Scientist: The target is the EKC/KEOPS complex subunit SPAC4H3.13 from Schizosaccharomyces: MSEMIVLPHKVTVKVPLASRVDAERCLQVLAPDRELKEELVQRNLFVDDNYLVVNYSCSSARMTRVTVNSLFENLYLIIDTMHELSSL

The starting antibody Fv, numbered sequentially along each chain, is: VH: QVQLVQSGAEVKKPGASVKLSCKASGFTFSYSFISWVRQAPGQGLEWMGEIVSGIGLTNYAQKFQGRVTITADTSTSTAYMELSSLRSEDTAVYYCARIEEFKDPETGIKEDTLIDSWGQGTLVTVSS VL: DIQMTQSPSSLSASVGDKVTITCHASQGISNDLAWYQQKPGKAPKPLIYAASNLQSGVPSRFSGGGSGADYTLTISSLQPEDFATYYCQQDLGFPLTFGQGTKVEIK

Computed backbone of the complex, before any changes:
Amino acid sequence: MSEMIVLPHKVTVKVPLASRVDAERCLQVLAPDRELKEELVQRNLFVDDNYLVVNYSCSSARMTRVTVNSLFENLYLIIDTMHELSSL
Amino acid sequence: QVQLVQSGAEVKKPGASVKLSCKASGFTFSYSFISWVRQAPGQGLEWMGEIVSGIGLTNYAQKFQGRVTITADTSTSTAYMELSSLRSEDTAVYYCARIEEFKDPETGIKEDTLIDSWGQGTLVTVSS
Amino acid sequence: DIQMTQSPSSLSASVGDKVTITCHASQGISNDLAWYQQKPGKAPKPLIYAASNLQSGVPSRFSGGGSGADYTLTISSLQPEDFATYYCQQDLGFPLTFGQGTKVEIK
């Protein structure tokens, strides 16, 4: 029987995008991916106006930093891809 | 070269406030976690709090909650720590430090962090 | 808060000695542990992250071990530059906490 995993460390990141459409595209790209270690990190995403809002619940202080950095890396790639496509 | 250059020593009276600066270079400041750690004379290290520079998200040790304010200015790549209602036991060297992210060698995924680059420290002396 | 207790608080050793420092956490910390070296008047220097991973530029005579609540830092053959104070630090929970330090002195 697995131990109950407690995720007491909460982090909310609000990411401003150029438009609601851009925020919803970021959401669509991010939403299918599951966190690699679900027992250490849970994630909830939604769009509010032109913001992508990402709520994390983490098992440790370390995981809060890891998840925020991973989010920044992913967002950089998504935003760069959207910029490339709009230039075509 | 990662560098964190801190403001100079301060002498304060009890009840005053101090605001220290930490100028960063050699890394992307807006993606960074900056931690503040202090060390009283002859004592160990005490974590005060941290900030995610680009979004201003902070976490404070409960001991300092209500007295400490950590901020960041991404336009100047500078973090600040303000400590109010100073007391003699607040006499310490105050360090800013960057938290770096590493790959877990078993998974190959960035899952580990460390306080890796420290500023030179700022002595704050609180005396009447 | 997670309390970190180091043993010993200080030790005297000779160049070439094997030195072991222990760190006990008040709860299991799942290898969320780092080790730092500090010399007088200087900022701490990172040695080990995630309990056992050597930081870049740190000599291979340093190693970390342990699991759960009990961790060790080992210096396999002490060198003159290793006389310093060593701190463990947990990163499982806020607030981040350090051990009280272990001073390694020349015998």
């Amino acid at each position: 029987m697995s131990e109950m995993i407690v995720l007491p460390h909460k982090v909310t990141v609000k990411v401003p995008l150029a438009s609601r459409v851009d925020a919803e595209r970021c959401l669509q790209v991010l939403a299918p991916d599951r966190e690699l270690k679900e027992e250490l990190v849970q994630r909830n995403l939604f769009v509010d106006d032109n913001y992508l809002v990402v709520n994390y619940s983490c098992s440790s202080a370390r995981m809060t930093r890891v998840t925020v950095n991973s989010l920044f890396e992913n967002l950089y790639l998504i935003i760069d891809t959207m910029h490339e496509l709009s230039s075509l | 070269q990662v560098q964190l250059v801190q403001s100079g020593a301060e002498v304060k009276k009890p009840g005053a406030s101090v605001k220290l600066s930490c100028k960063a270079s050699g890394f992307t400041f807006s993606y960074s976690f900056i931690s503040w750690v202090r060390q009283a004379p002859g004592q160990g290290l005490e974590w005060m709090g941290e900030i995610v520079s680009g979004i201003g998200l902070t976490n404070y040790a409960q001991k300092f909650q209500g007295r400490v304010t950590i901020t960041a200015d991404t336009s100047t790549s500078t973090a600040y720590m303000e400590l109010s209602s100073l007391r003699s036991e607040d006499t310490a060297v105050y360090y800013c430090a960057r938290i770096e992210e590493f790959k877990d060698p078993e998974t190959g995924i960035k899952e580990d962090t460390l306080i890796d680059s420290w500023g030179q420290g700022t002595l704050v002396t609180v005396s009447s | 808060d997670i309390q970190m207790t180091q043993s010993p608080s200080s030790l005297s050793a000779s160049v070439g000695d094997k030195v072991t420092i222990t760190c006990h956490a008040s709860q299991g910390i799942s290898n969320d542990l780092a080790w730092y070296q500090q010399k007088p008047g200087k900022a701490p220097k990172p040695l080990i992250y995630a309990a056992s991973n050597l930081q870049s530029g740190v000599p291979s005579r340093f190693s970390g071990g342990g699991s759960g609540a009990d961790y060790t830092l080992t210096i396999s053959s002490l060198q003159p530059e290793d006389f310093a104070t060593y701190y463990c630090q947990q990163d499982l929970g806020f607030p981040l906490t350090f051990g009280q330090g272990t001073k390694v002195e020349i015998k």

Colleague: Every structure and every effect on binding here is computed rather than measured.

Scientist: What does HC E101F, in CDR-H3, do?

Colleague: It is predicted to improve binding greatly, and becomes the template. The glutamate hydrogen-bonds to target N69 but lies near the like charge of E73. Phenylalanine packs against target R65, V66 and N69, so it probably gains by both removing repulsion and covering more of the helix.

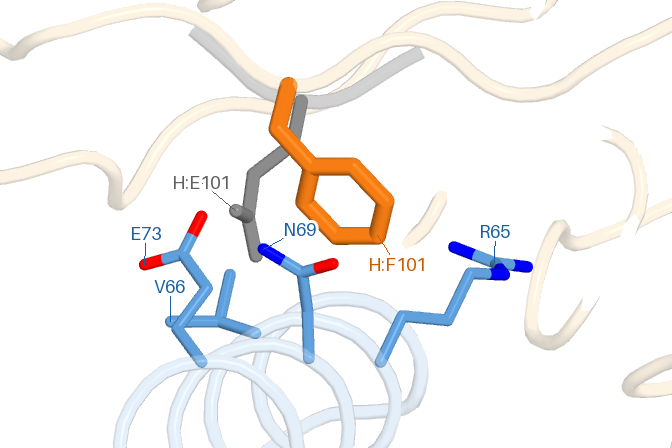
HC E101F beside target R65, V66, N69 and E73, with the old side chain gray, the new one orange and target residues blue. In every panel, a dashed line is a polar contact in that particular model; the text counts only contacts that most of the models share.

Scientist: And HC E111D together with LC L92Y?

Colleague: The pair outperforms the template in silico and is carried forward. The shorter aspartate keeps the salt bridge to target K37 and the backbone hydrogen bond to R62, and adds packing on V66. In CDR-L3, tyrosine repeats leucine's contacts with target S60 and A61. Neither substitution can be credited alone.

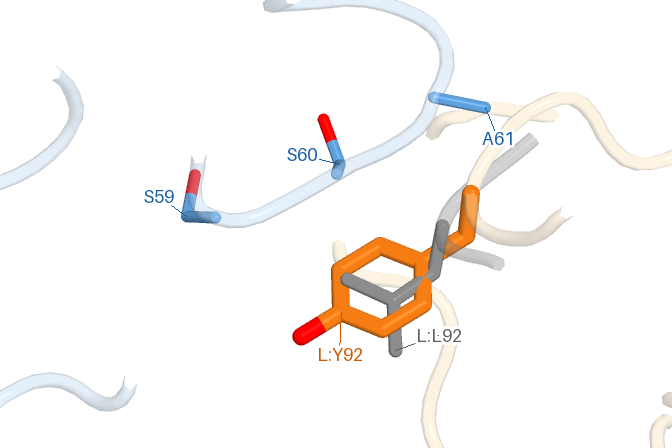
LC L92Y with target S59, S60 and A61.

Scientist: What if that aspartate becomes histidine, HC D111H?

Colleague: The design is less likely to bind, by the model. Histidine keeps the backbone bond to target R62, but only rests against K37 and loses V66. That suggests an acid suits the spot beside this lysine.

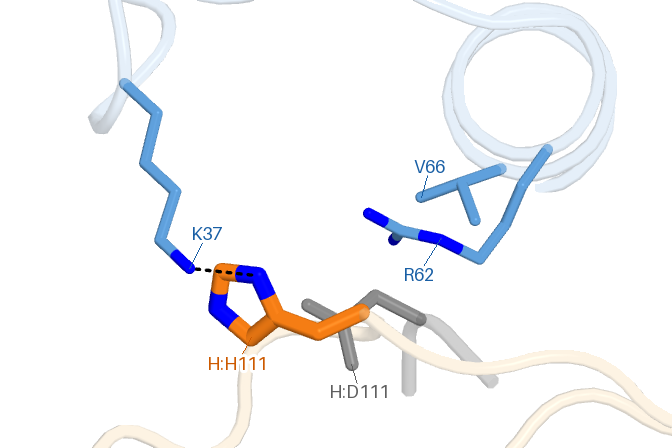
HC D111H with target K37, R62 and V66.

Scientist: How about HC I55L with LC D32S, D91G and L96V?

Colleague: That set is computed to be unfavorable. LC D32 and D91 give up salt bridges to target R62 and R65 for hydrogen bonds, and LC V96 hardly reaches R65. HC L55 adds target V13, and HC D112 picks up a bridge to R62, but these apparently don't compensate.

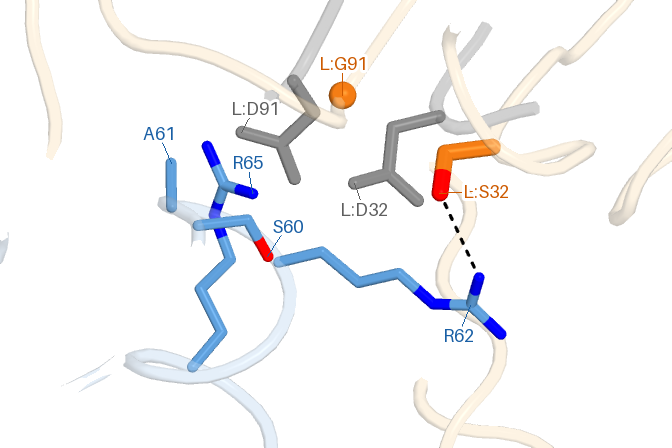
LC D91G and D32S with target S60, A61, R62 and R65.

Scientist: What comes of HC F33I, I55V, F101L and D104G?

Colleague: They underperform badly in silico. The model cannot place this binder with confidence, so there are no new contacts to read. Losing both rings that pack on target R65 and N69 is a plausible cause.

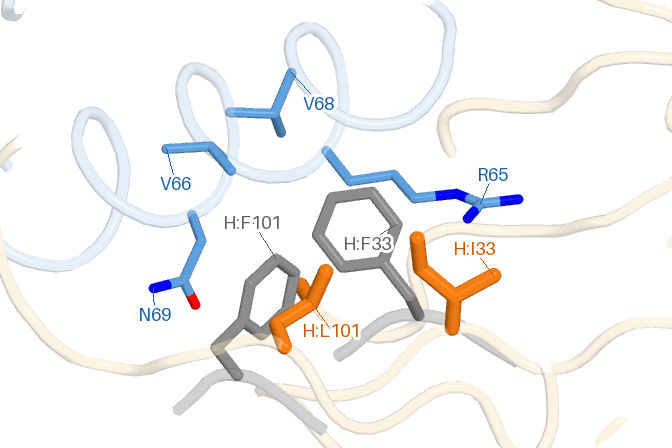
HC F101L and F33I with target R65, V66, V68 and N69.

Scientist: And HC F33E with L57V?

Colleague: Binding is predicted to be severely impaired. In CDR-H1, F33 spans target R65, V68 and N69, whereas glutamate only packs on R65, without a salt bridge. In CDR-H2, valine loses leucine's contact with target V11 and merely grazes T12. Both losses of nonpolar packing may contribute.

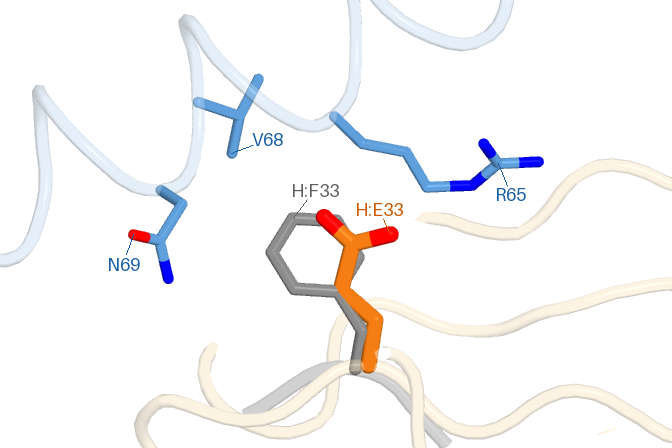
HC F33E with target R65, V68 and N69.

Scientist: Suppose we combine HC F101E and F102V with LC D32E and L96V.

Colleague: By the model, that is far less likely to bind. HC E101 is again near target E73 and no longer covers R65 or V66, while HC K110 loses its bridge to E73. LC E32 still pairs with target R62, LC V96 withdraws from R65, and HC 102 makes no stable contact either way. Since the reverse change at HC 101 helped so much alone, that position is the main suspect.

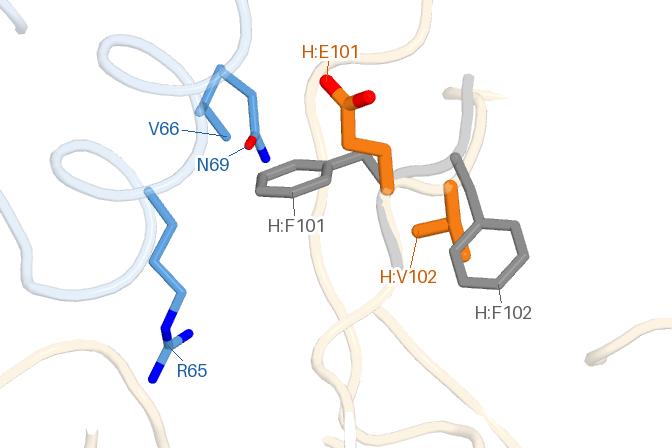
HC F101E and F102V with target R65, V66 and N69.

Scientist: What about LC Y92A alone?

Colleague: It is computed to be about neutral, so tyrosine stays. Alanine loses the packing on target S60 but keeps the backbone-to-backbone hydrogen bond with A61. The ring seems dispensable here.

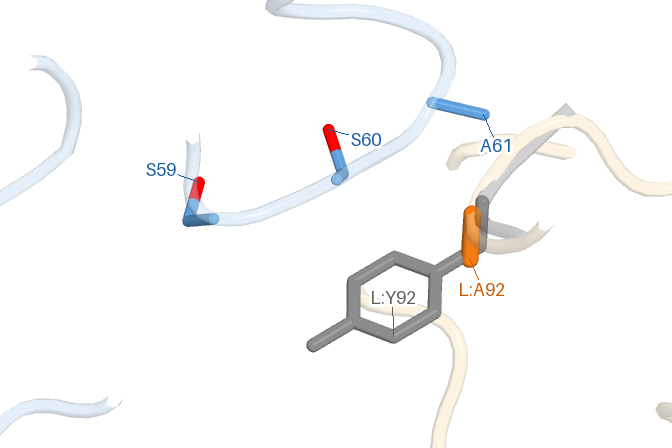
LC Y92A with target S59, S60 and A61.

Scientist: And HC D104E, in CDR-H3?

Colleague: Predicted binding is essentially unchanged, and the template stands. Aspartate has no lasting target contact, while the longer glutamate forms a salt bridge with target K37. Perhaps that adds little because HC D111 already pairs with this lysine.

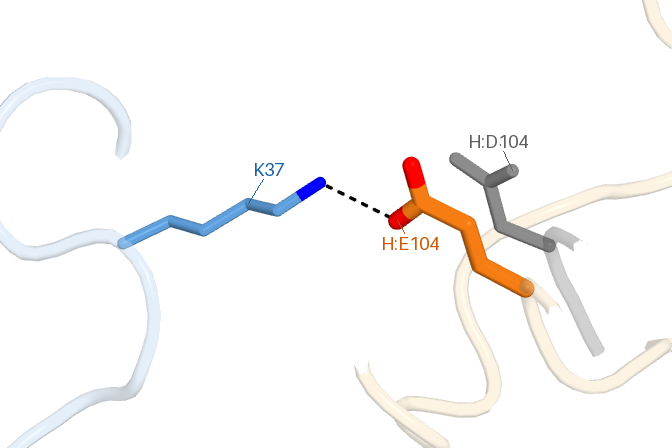
HC D104E with target K37.

Scientist: How do HC Y31F, F33L, I55V and L57I fare together?

Colleague: They underperform by a wide margin in silico. HC 31 moves from target F72 to N69, E73 and Y76, HC V55 stays on F72, and HC 57 trades V11 for V13. HC L33 keeps only target R65, giving up V68 and N69. That loss may matter, though the contacts don't explain so large a drop.

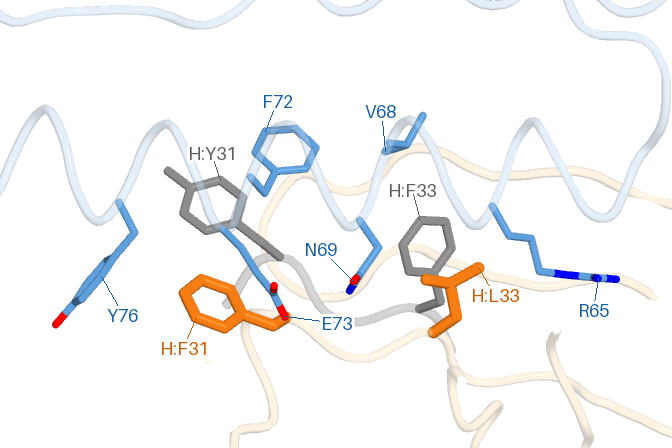
HC Y31F and F33L with target R65, V68, N69, F72, E73 and Y76.

Scientist: What happens with HC Y31A, F33T, L57E and F101N?

Colleague: The combination is predicted to impair binding, and the pose shifts. HC A31 touches target F72 and E73, T33 hydrogen-bonds to N69, and N101 bonds to the backbone of V66. But HC E57 leaves target V11, and the LC loses contacts with S60, R62 and R65. Small polar groups seem poor replacements for the two phenylalanines.

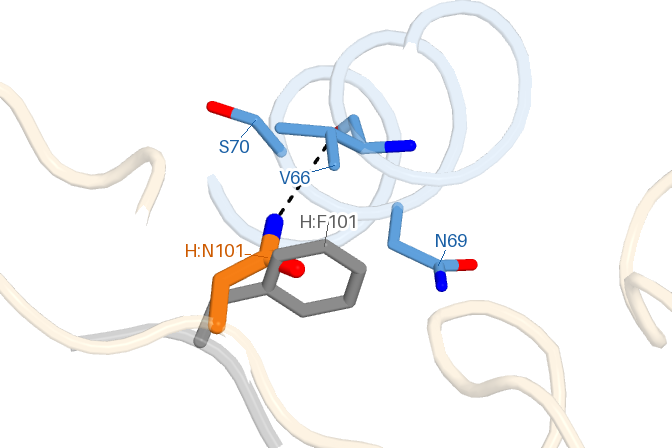
HC F101N with target V66, N69 and S70, the old binder laid onto the new pose.

Scientist: And HC I99V, F101E, D111N and T113A, all in CDR-H3?

Colleague: They are computed to be highly unfavorable, with no reliable pose. In the template, these positions pack on target R62, R65, V66 and N69 and pair with K37. Losing the ring at HC 101 and the charge at HC 111 fits earlier trials, but the blame cannot be divided.

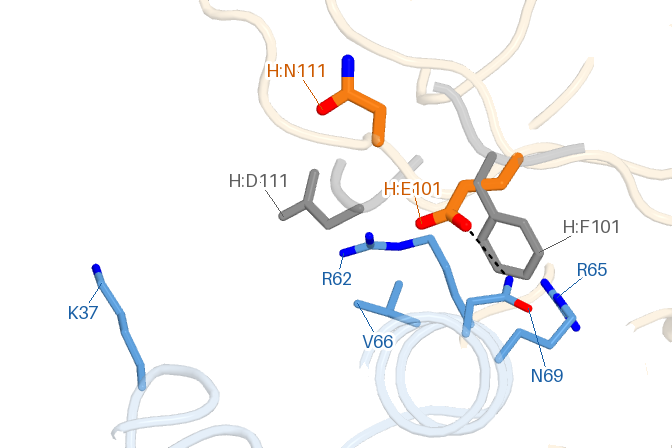
HC F101E and D111N with target K37, R62, R65, V66 and N69.

Scientist: What does HC F33M do by itself?

Colleague: It makes binding less likely, by the model. Methionine holds target R65 but not V68 or N69, and nearby HC Y31 and L57 lose F72 and V11. With the position isolated, being hydrophobic looks insufficient: the broad, rigid ring probably matters.

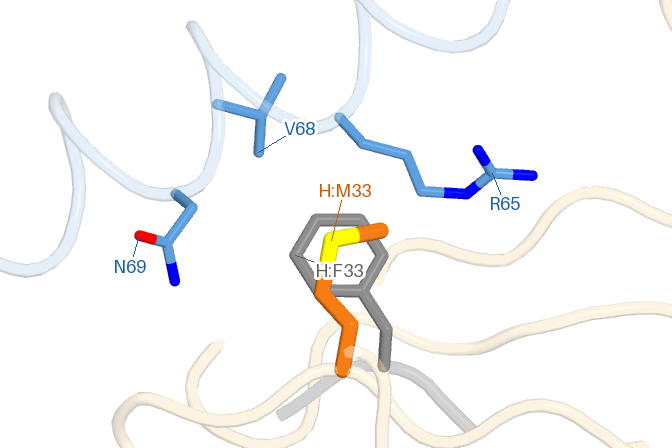
HC F33M with target R65, V68 and N69.

Scientist: And LC G93F, in CDR-L3?

Colleague: It performs on a par with the template in silico and isn't kept. Like glycine, phenylalanine only brushes target H9 and A61, so the added bulk finds little to pack against.

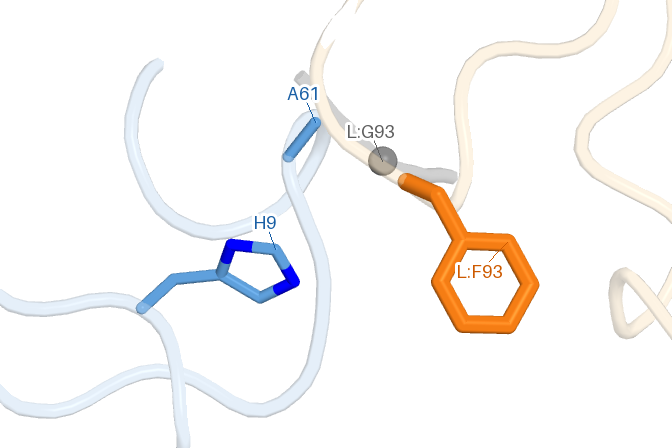
LC G93F with target H9 and A61.

Scientist: How about HC F33L, I55L, L57I and D112E?

Colleague: These are predicted to impair binding. HC L55 stays on target F72, I57 swaps V11 for V13, and E112 remains at the fringe of R62. HC L33 again loses target V68 and N69, which, given the methionine result, is the likeliest cost.

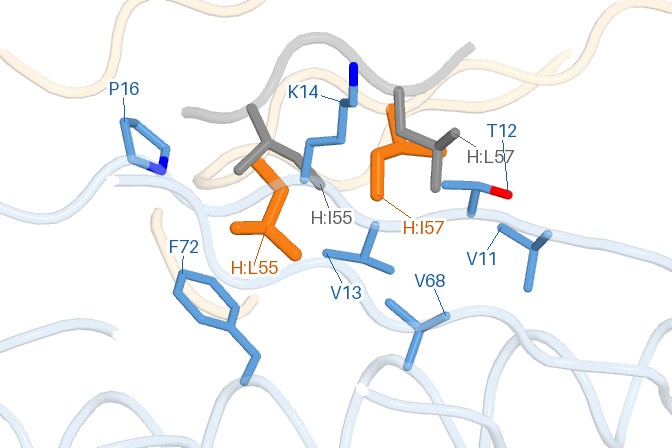
HC L57I and I55L with target V11, T12, V13, K14, P16, V68 and F72.

Scientist: What of HC Y31V, D104W and K110Y with LC F94I?

Colleague: The set underperforms in silico. HC V31 packs on target F72 and Y76, while HC W104 finds no stable partner. HC Y110 replaces the salt bridge to target E73 with a hydrogen bond and packing, though HC K103 forms a new bridge there. LC I94 keeps target A61 but loses R65. No single cause stands out.

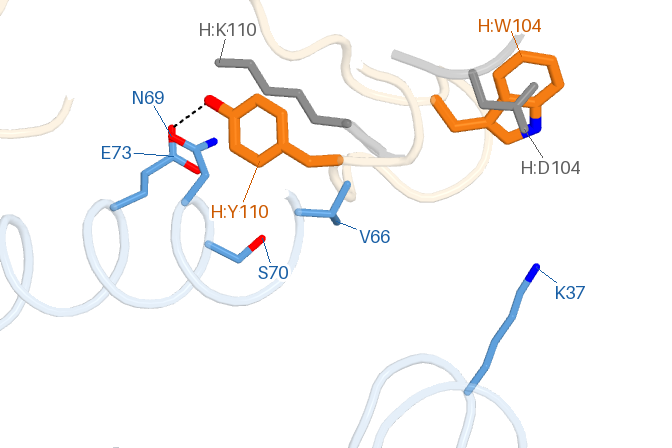
HC K110Y and D104W with target K37, V66, N69, S70 and E73.

Scientist: And HC Y31V and I55L with LC D32R and L96H?

Colleague: That is computed to be strongly unfavorable. LC R32 puts a positive charge against target R62, where aspartate made a salt bridge. The pose shifts, and HC D111 loses its bonds to target K37 and R62. HC V31 and L55 gain packing, and LC H96 hydrogen-bonds to target R65, but the charge reversal plausibly outweighs them.

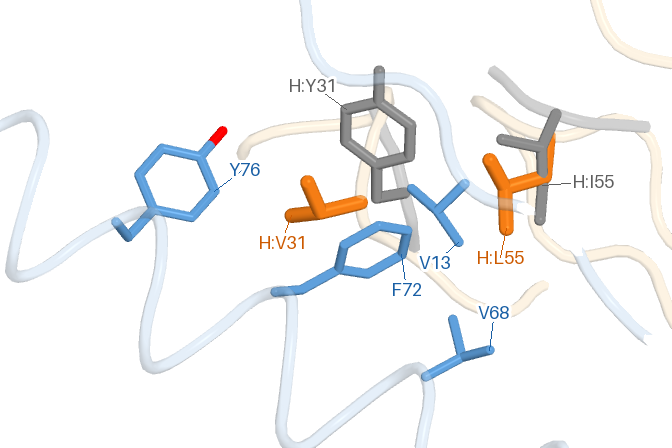
HC I55L and Y31V with target V13, V68, F72 and Y76, the old binder laid onto the new pose.

Scientist: What about HC G54A, I55V and D112K with LC F94Y?

Colleague: This combination is predicted to improve binding and becomes the template. HC A54 packs on target F72, where glycine made no steady contact, and HC V55 extends from F72 to V13 and V15. LC Y94 keeps target A61 and trades R65 for T64. The wider packing may offset HC K112 sitting near target R62 and HC E50 losing its bridge to R65. No one substitution earns the credit, and I55V also appears in two losing sets.

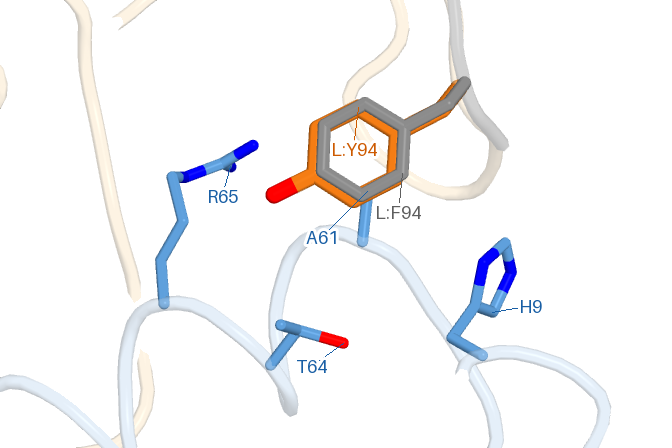
LC F94Y with target H9, A61, T64 and R65.

Scientist: Which design is best overall?

Colleague: That one, carrying HC G54A, I55V, E101F, E111D and D112K with LC L92Y and F94Y. It far outperforms the start in silico, although its modelled interface is only moderately confident.

Its sequence is: VH: QVQLVQSGAEVKKPGASVKLSCKASGFTFSYSFISWVRQAPGQGLEWMGEIVSAVGLTNYAQKFQGRVTITADTSTSTAYMELSSLRSEDTAVYYCARIEFFKDPETGIKDKTLIDSWGQGTLVTVSS VL: DIQMTQSPSSLSASVGDKVTITCHASQGISNDLAWYQQKPGKAPKPLIYAASNLQSGVPSRFSGGGSGADYTLTISSLQPEDFATYYCQQDYGYPLTFGQGTKVEIK

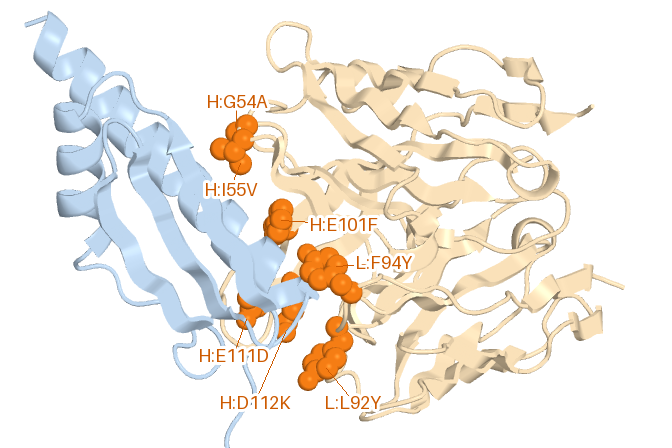
The final complex, with the target pale blue, the binder pale orange and side chains that differ from the start as orange spheres.

Scientist: So what does this target want from a binder?

Colleague: The predictions favor phenylalanines at HC 33 and 101, covering the target helix at R65, V66, V68 and N69. Both have support from single substitutions, as does the acid at HC 111 facing target K37. Evidence from combined changes favors acids at LC 32 and 91 for target R62 and R65, and nonpolar side chains at HC 54, 55 and 57 against target F72, V11, V13 and V15. The side chains at LC 92, LC 93 and HC 104 matter little in the variants tried.

The predictions argue against replacing either phenylalanine with an aliphatic or polar residue, and especially against an acid at HC 101, near target E73. They also disfavor a positive charge at LC 32, directly against target R62, although one at the more peripheral HC 112 is tolerated in the best design.